Engineer: The target is the molybdopterin synthase sulfur carrier subunit from Opitutae.

Target sequence: MSRPIHVRFFAILREQAGVSTLTLDTVSPDAATLYAELQGRCPGLTFPVALLKVSRNEAYVDLTTPLAAGDRVVFIPPVAGG

Starting nanobody sequence: QVQLVESGGGLVQAGGSLRLSCAASGFTFSDAIMNWFRRAPGKEREFVAAISPDGDSTFYTDSVQGRFTISRDHAKNTVSLQMNSLRPEDTAVYYCAALVLRGGKVYSYWGQGTRVTVSA

The predicted pose of the binder on its target:
Amino acid sequence: MSRPIHVRFFAILREQAGVSTLTLDTVSPDAATLYAELQGRCPGLTFPVALLKVSRNEAYVDLTTPLAAGDRVVFIPPVAGG
Amino acid sequence: QVQLVESGGGLVQAGGSLRLSCAASGFTFSDAIMNWFRRAPGKEREFVAAISPDGDSTFYTDSVQGRFTISRDHAKNTVSLQMNSLRPEDTAVYYCAALVLRGGKVYSYWGQGTRVTVSA
């Protein structure tokens, strides 16, 4: 079943995606699949998922950790400090 | 204690090449995303390149794509940046950085930097 997921982008991802936040209804089971879906919707989002960390509801998780309705997912690229 | 030590910086003419190296210790190197950043005079520090823990994925900022190559050596716990076709605008202090998951938190570790100057 499709359910809402709240996504936040930082730094290079925000620049590439053209938005800092996005809510989407998705069937994607985990962050890796979700990121691939987002790349399909935002062609400029070229940064590879293997170079990201991800948090779910303010806790860092593996890319394969299951997502649930209403989850807040943050994709975290390399950033210049502070 | 975590240490990242860059080496290989110096003076080089435009069109030349330089290879930077970063020796890492004090964390599990094979788990880290390794990065290079740079800071040009009068500018903020900017992303240059990244390489995944297994070495299979890389990414470069647009201005260096096709000229710079990031690589890592798990046996020596080093990450390298091969810089070819250097331009004066590549002049900067280059920083090695590591993005590491430890105890449920993500940490960024930084070296002190190595200076690269590209003369016209």

Analyst: All structures and binding outcomes here are computed predictions, with no measurement to confirm them.

Engineer: With the starting nanobody as the reference, what does S52K in CDR2 do?

Analyst: It is predicted to weaken binding greatly. S52 rests against target A50, and with lysine the complex cannot be modelled reliably. A long, charged side chain probably lacks room there.

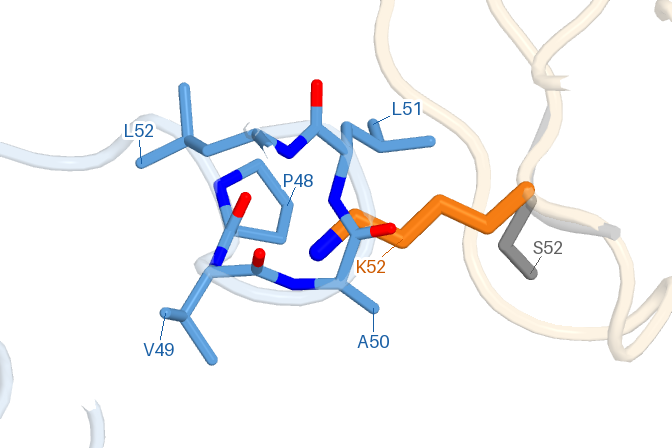
S52K laid onto the reference pose near target P48, A50 and L51, with the old side chain gray, the new one orange and target residues blue. Dashes in these pictures mark polar contacts in a single prediction; the description keeps to bonds found in a majority of the models.

Engineer: What about F59I, also in CDR2?

Analyst: That variant is a far poorer predicted binder. F59 lies against a hydrophobic patch formed by target I12, F47 and P48. Isoleucine yields no dependable binding mode, suggesting that hydrophobicity alone cannot replace the broad, flat ring.

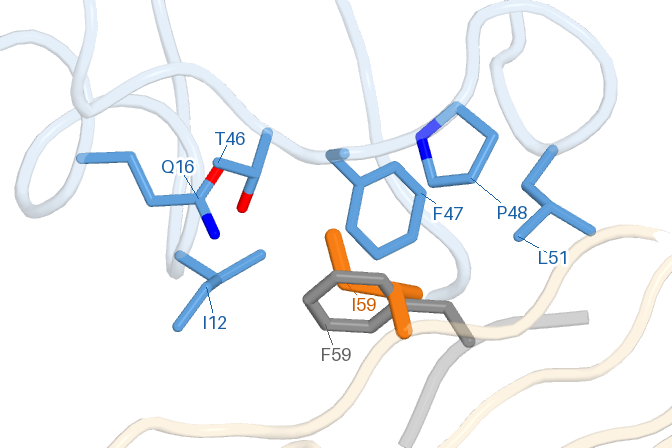
F59I beside target I12, F47, P48 and L51.

Engineer: And L99A in CDR3?

Analyst: It is expected to reduce affinity sharply. L99 contacts target K53, whose long hydrocarbon stem can support nonpolar packing. The variant's placement is uncertain, but alanine may be too short to reach it.

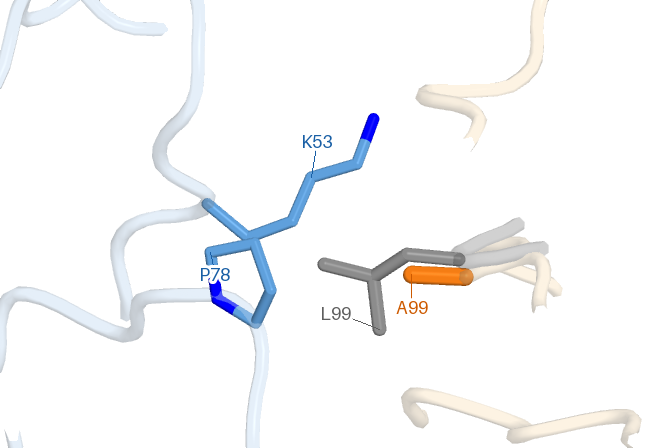
L99A overlaid on the reference pose, with target K53 and P78.

Engineer: How does V106I, in the same loop, fare?

Analyst: It is predicted to be harmless but no real help, so valine stays. Isoleucine keeps valine's contacts with target K53 and Y60 and adds target I76. The site seems to accept an extra carbon without rewarding it.

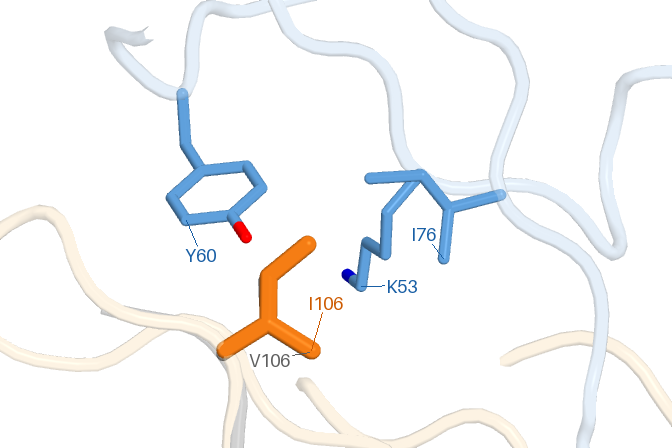
V106I among target K53, Y60 and I76.

Engineer: What happens with T58P in CDR2?

Analyst: The change is predicted to diminish binding. T58 only grazes target P48 and L51, so those contacts explain little, and the variant has no clear docking position. Proline restricts the backbone and removes its amide hydrogen, which might disturb the neighbouring binder residue F59.

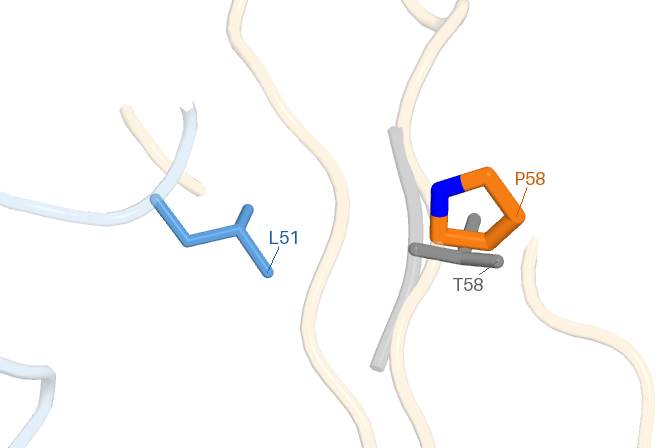
T58P next to target L51.

Engineer: And I33E in CDR1?

Analyst: It is predicted to be very harmful. I33 nestles against target L51 and K53. Glutamate might seem a natural partner for that lysine, yet no convincing complex emerges. The likely problem is burying a charge where nonpolar packing is needed.

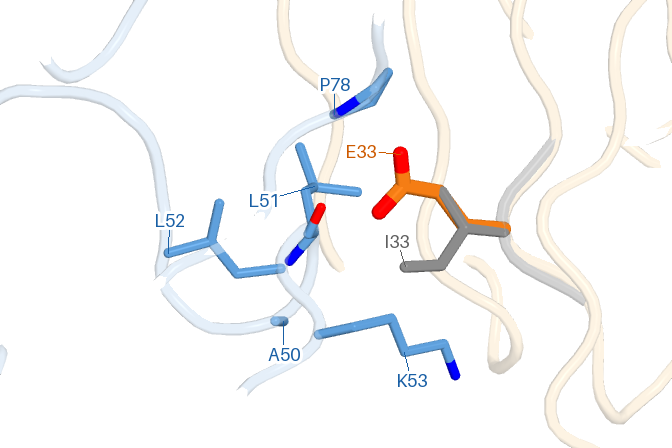
I33E superimposed on the reference pose, near target L51, L52 and K53.

Engineer: What does D31R, also in CDR1, do?

Analyst: It is expected to reduce affinity substantially. D31 makes only glancing contact with target K53, and the variant's pose is unresolved. Reversing the charge may turn an attraction to that lysine into repulsion, though so light a contact cannot establish the cause.

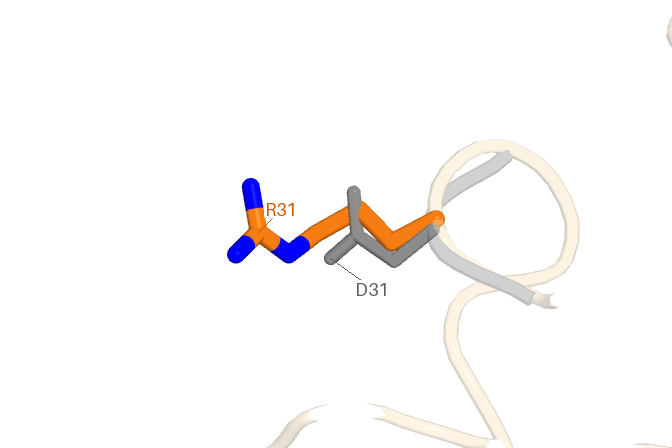
D31R laid onto the reference pose, with no target residue close enough to be drawn.

Engineer: Back at position 59, how about F59L?

Analyst: Leucine is predicted to weaken binding severely. The reference's packing on target I12, F47 and P48 gives way to an uncertain pose. With both leucine and isoleucine faring badly, this patch appears to prefer an aromatic ring.

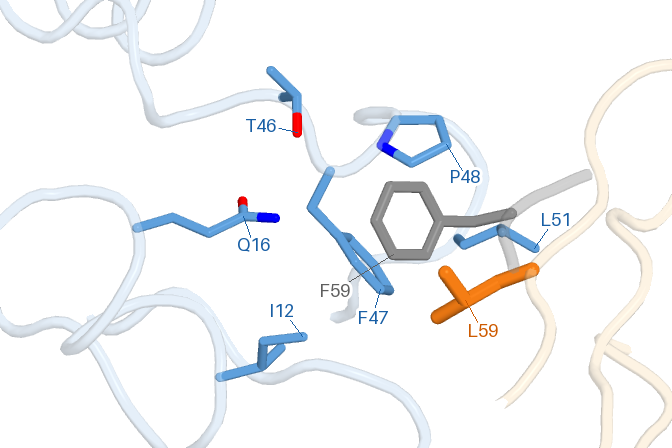
F59L beside target I12, F47, P48 and L51.

Engineer: And S52T in CDR2?

Analyst: This is a much poorer predicted binder, with no trustworthy fit to the target. Threonine adds just a methyl group where serine meets target A50. Together with the lysine result, that suggests a tight space.

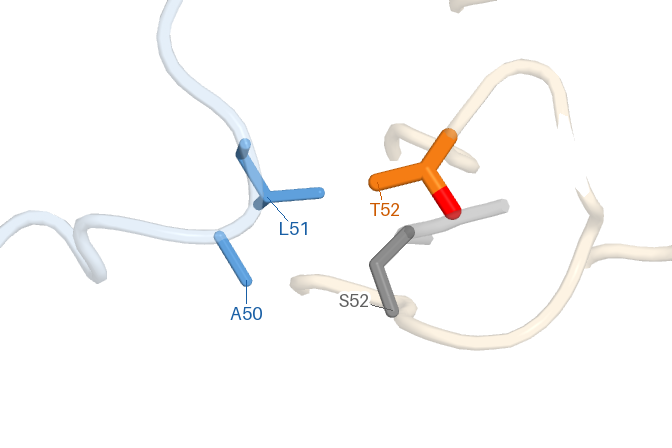
S52T near target A50 and L51.

Engineer: What about A50M, in the binder's own CDR2?

Analyst: It is predicted to diminish binding greatly. Binder A50 touches target L51, while the methionine variant cannot be placed with confidence. The longer side chain probably crowds surfaces that already fit closely.

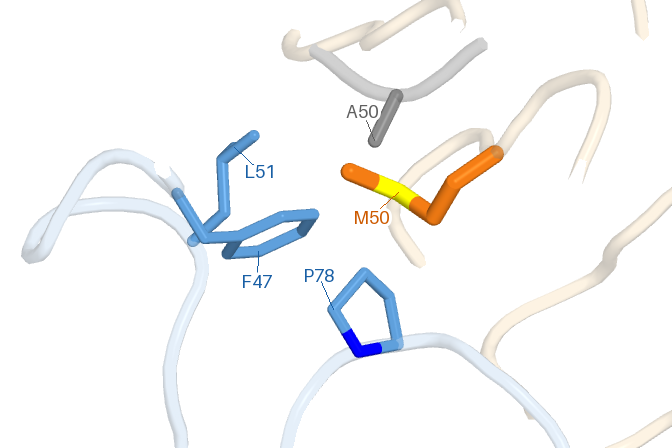
Binder A50M with target F47, L51 and P78.

Engineer: How does N35V in CDR1 compare?

Analyst: A large drop in affinity is expected. N35 sits against target P78, and valine leaves the binding mode undefined. The contacts do not say why, though valine's branched shape or the loss of the polar amide could matter.

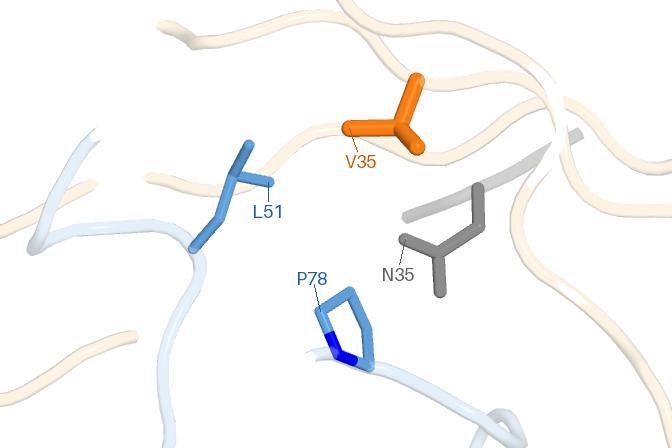
N35V near target L51 and P78.

Engineer: What does S57T in CDR2 do?

Analyst: It is predicted to strengthen binding, and this variant becomes the reference. Serine only brushes target A50 and L51, whereas threonine packs against both and against target P48. Binder F59 also gains contact with target L51. The added methyl plausibly fills a small gap on this nonpolar loop.

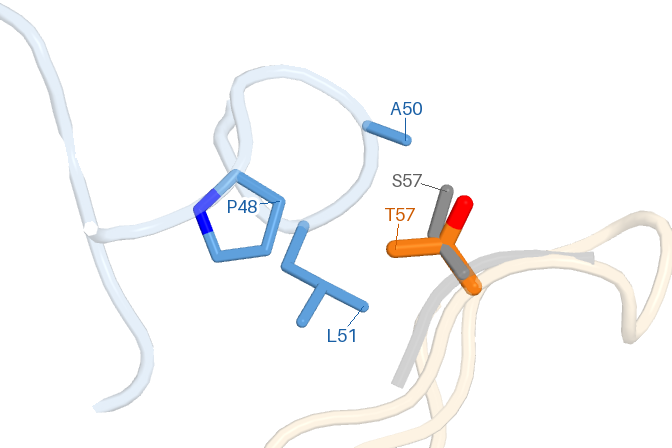
S57T beside target P48, A50 and L51.

Engineer: With T57 in place, what about P53A in the same loop?

Analyst: Predicted binding is about unchanged, and proline is retained. P53 skims target A50, while alanine makes no consistent contact with the target. That light touch seems to contribute little.

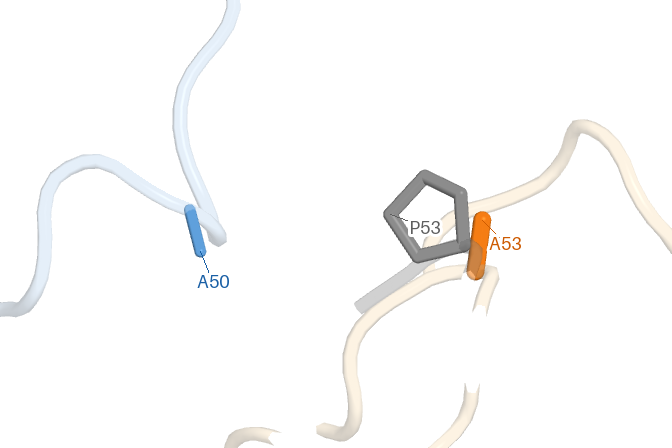
P53A next to target A50.

Engineer: And F59Y?

Analyst: Tyrosine is expected to enhance affinity, and it joins T57 in the reference. It preserves the ring's packing on target I12, F47, P48 and L51 and adds hydrogen bonds to target Q16 and T46. Elsewhere, binder V106 picks up target I76, and binder W110 picks up target V79. The benefit probably comes from keeping the aromatic face while offering a hydroxyl to the patch's polar rim.

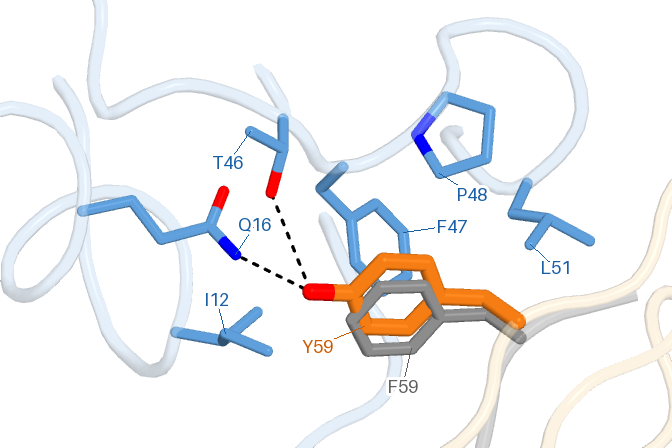
F59Y among target I12, Q16, T46, F47, P48 and L51.

Engineer: What happens with A50P in the binder's CDR2?

Analyst: It is predicted to be harmful, so alanine stays. Proline keeps the contact with target L51 and adds target P78. However, binder F47 loses target P78, binder I33 loses target L52, and the backbone hydrogen bond from binder D31 to target K53 disappears. As with methionine, anything bulkier than alanine may displace the surrounding interface.

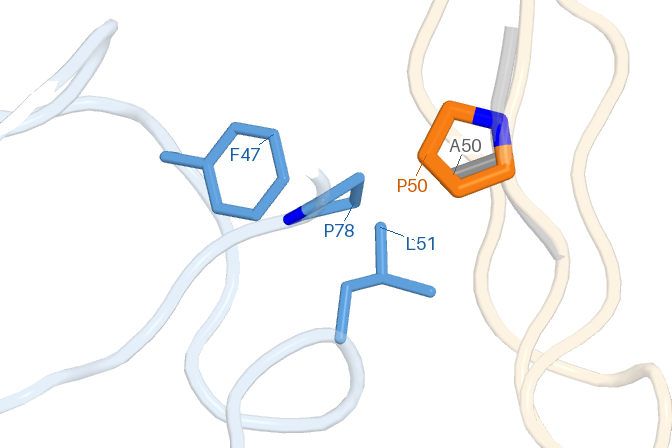
Binder A50P with target F47, L51 and P78.

Engineer: How about L101N in CDR3?

Analyst: The change is predicted to boost binding and is carried forward. Asparagine lies against target Y60, as leucine does, while binder K105 gains a hydrogen bond to the backbone of target E58. The effect may therefore be indirect, with asparagine letting CDR3 settle more favorably.

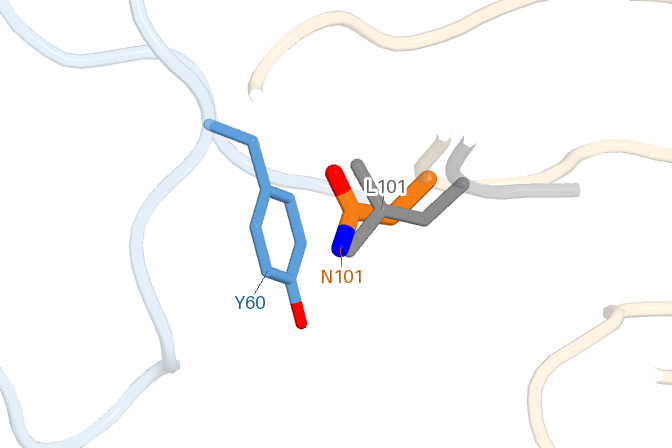
L101N beside target Y60.

Engineer: Which variant ranks highest overall?

Analyst: The one combining S57T, F59Y and L101N. It is a far better predicted binder than the starting nanobody, and its interface is modelled with confidence.

Final sequence: QVQLVESGGGLVQAGGSLRLSCAASGFTFSDAIMNWFRRAPGKEREFVAAISPDGDTTYYTDSVQGRFTISRDHAKNTVSLQMNSLRPEDTAVYYCAALVNRGGKVYSYWGQGTRVTVSA

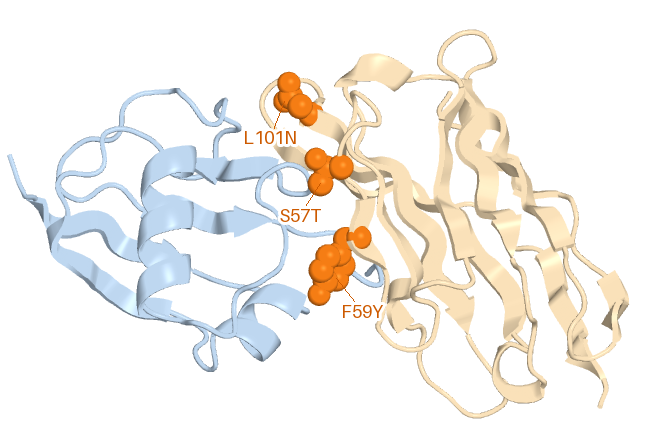
The whole final complex, with the target pale blue, the binder pale orange and the side chains from S57T, F59Y and L101N as orange spheres.

Engineer: So what does this target want from a binder?

Analyst: In CDR2, the predictions favor an aromatic ring at position 59, preferably tyrosine, which in the final complex covers target I12, F47, P48 and L51 and hydrogen bonds to target Q16. Threonine suits position 57, against target P48, A50 and L51, while binder positions 50 and 52 do best as small alanine and serine.

Around target K53, the models favor nonpolar packing from binder I33, L99 and either valine or isoleucine at 106, with aspartate kept at 31. Binder N35, F37, F47 and W110 cradle the target loop from P78 to A80, although of these only N35 is varied. Beside target Y60, asparagine is preferred to leucine at binder position 101, and the nearby binder residues G104 and K105 hydrogen bond to the backbones of target Y60 and E58, respectively.

The predictions argue against extra bulk at binder positions 50 and 52, aliphatic replacements at 59, proline at 58, glutamate at 33, arginine at 31, valine at 35 and trimming 99 to alanine.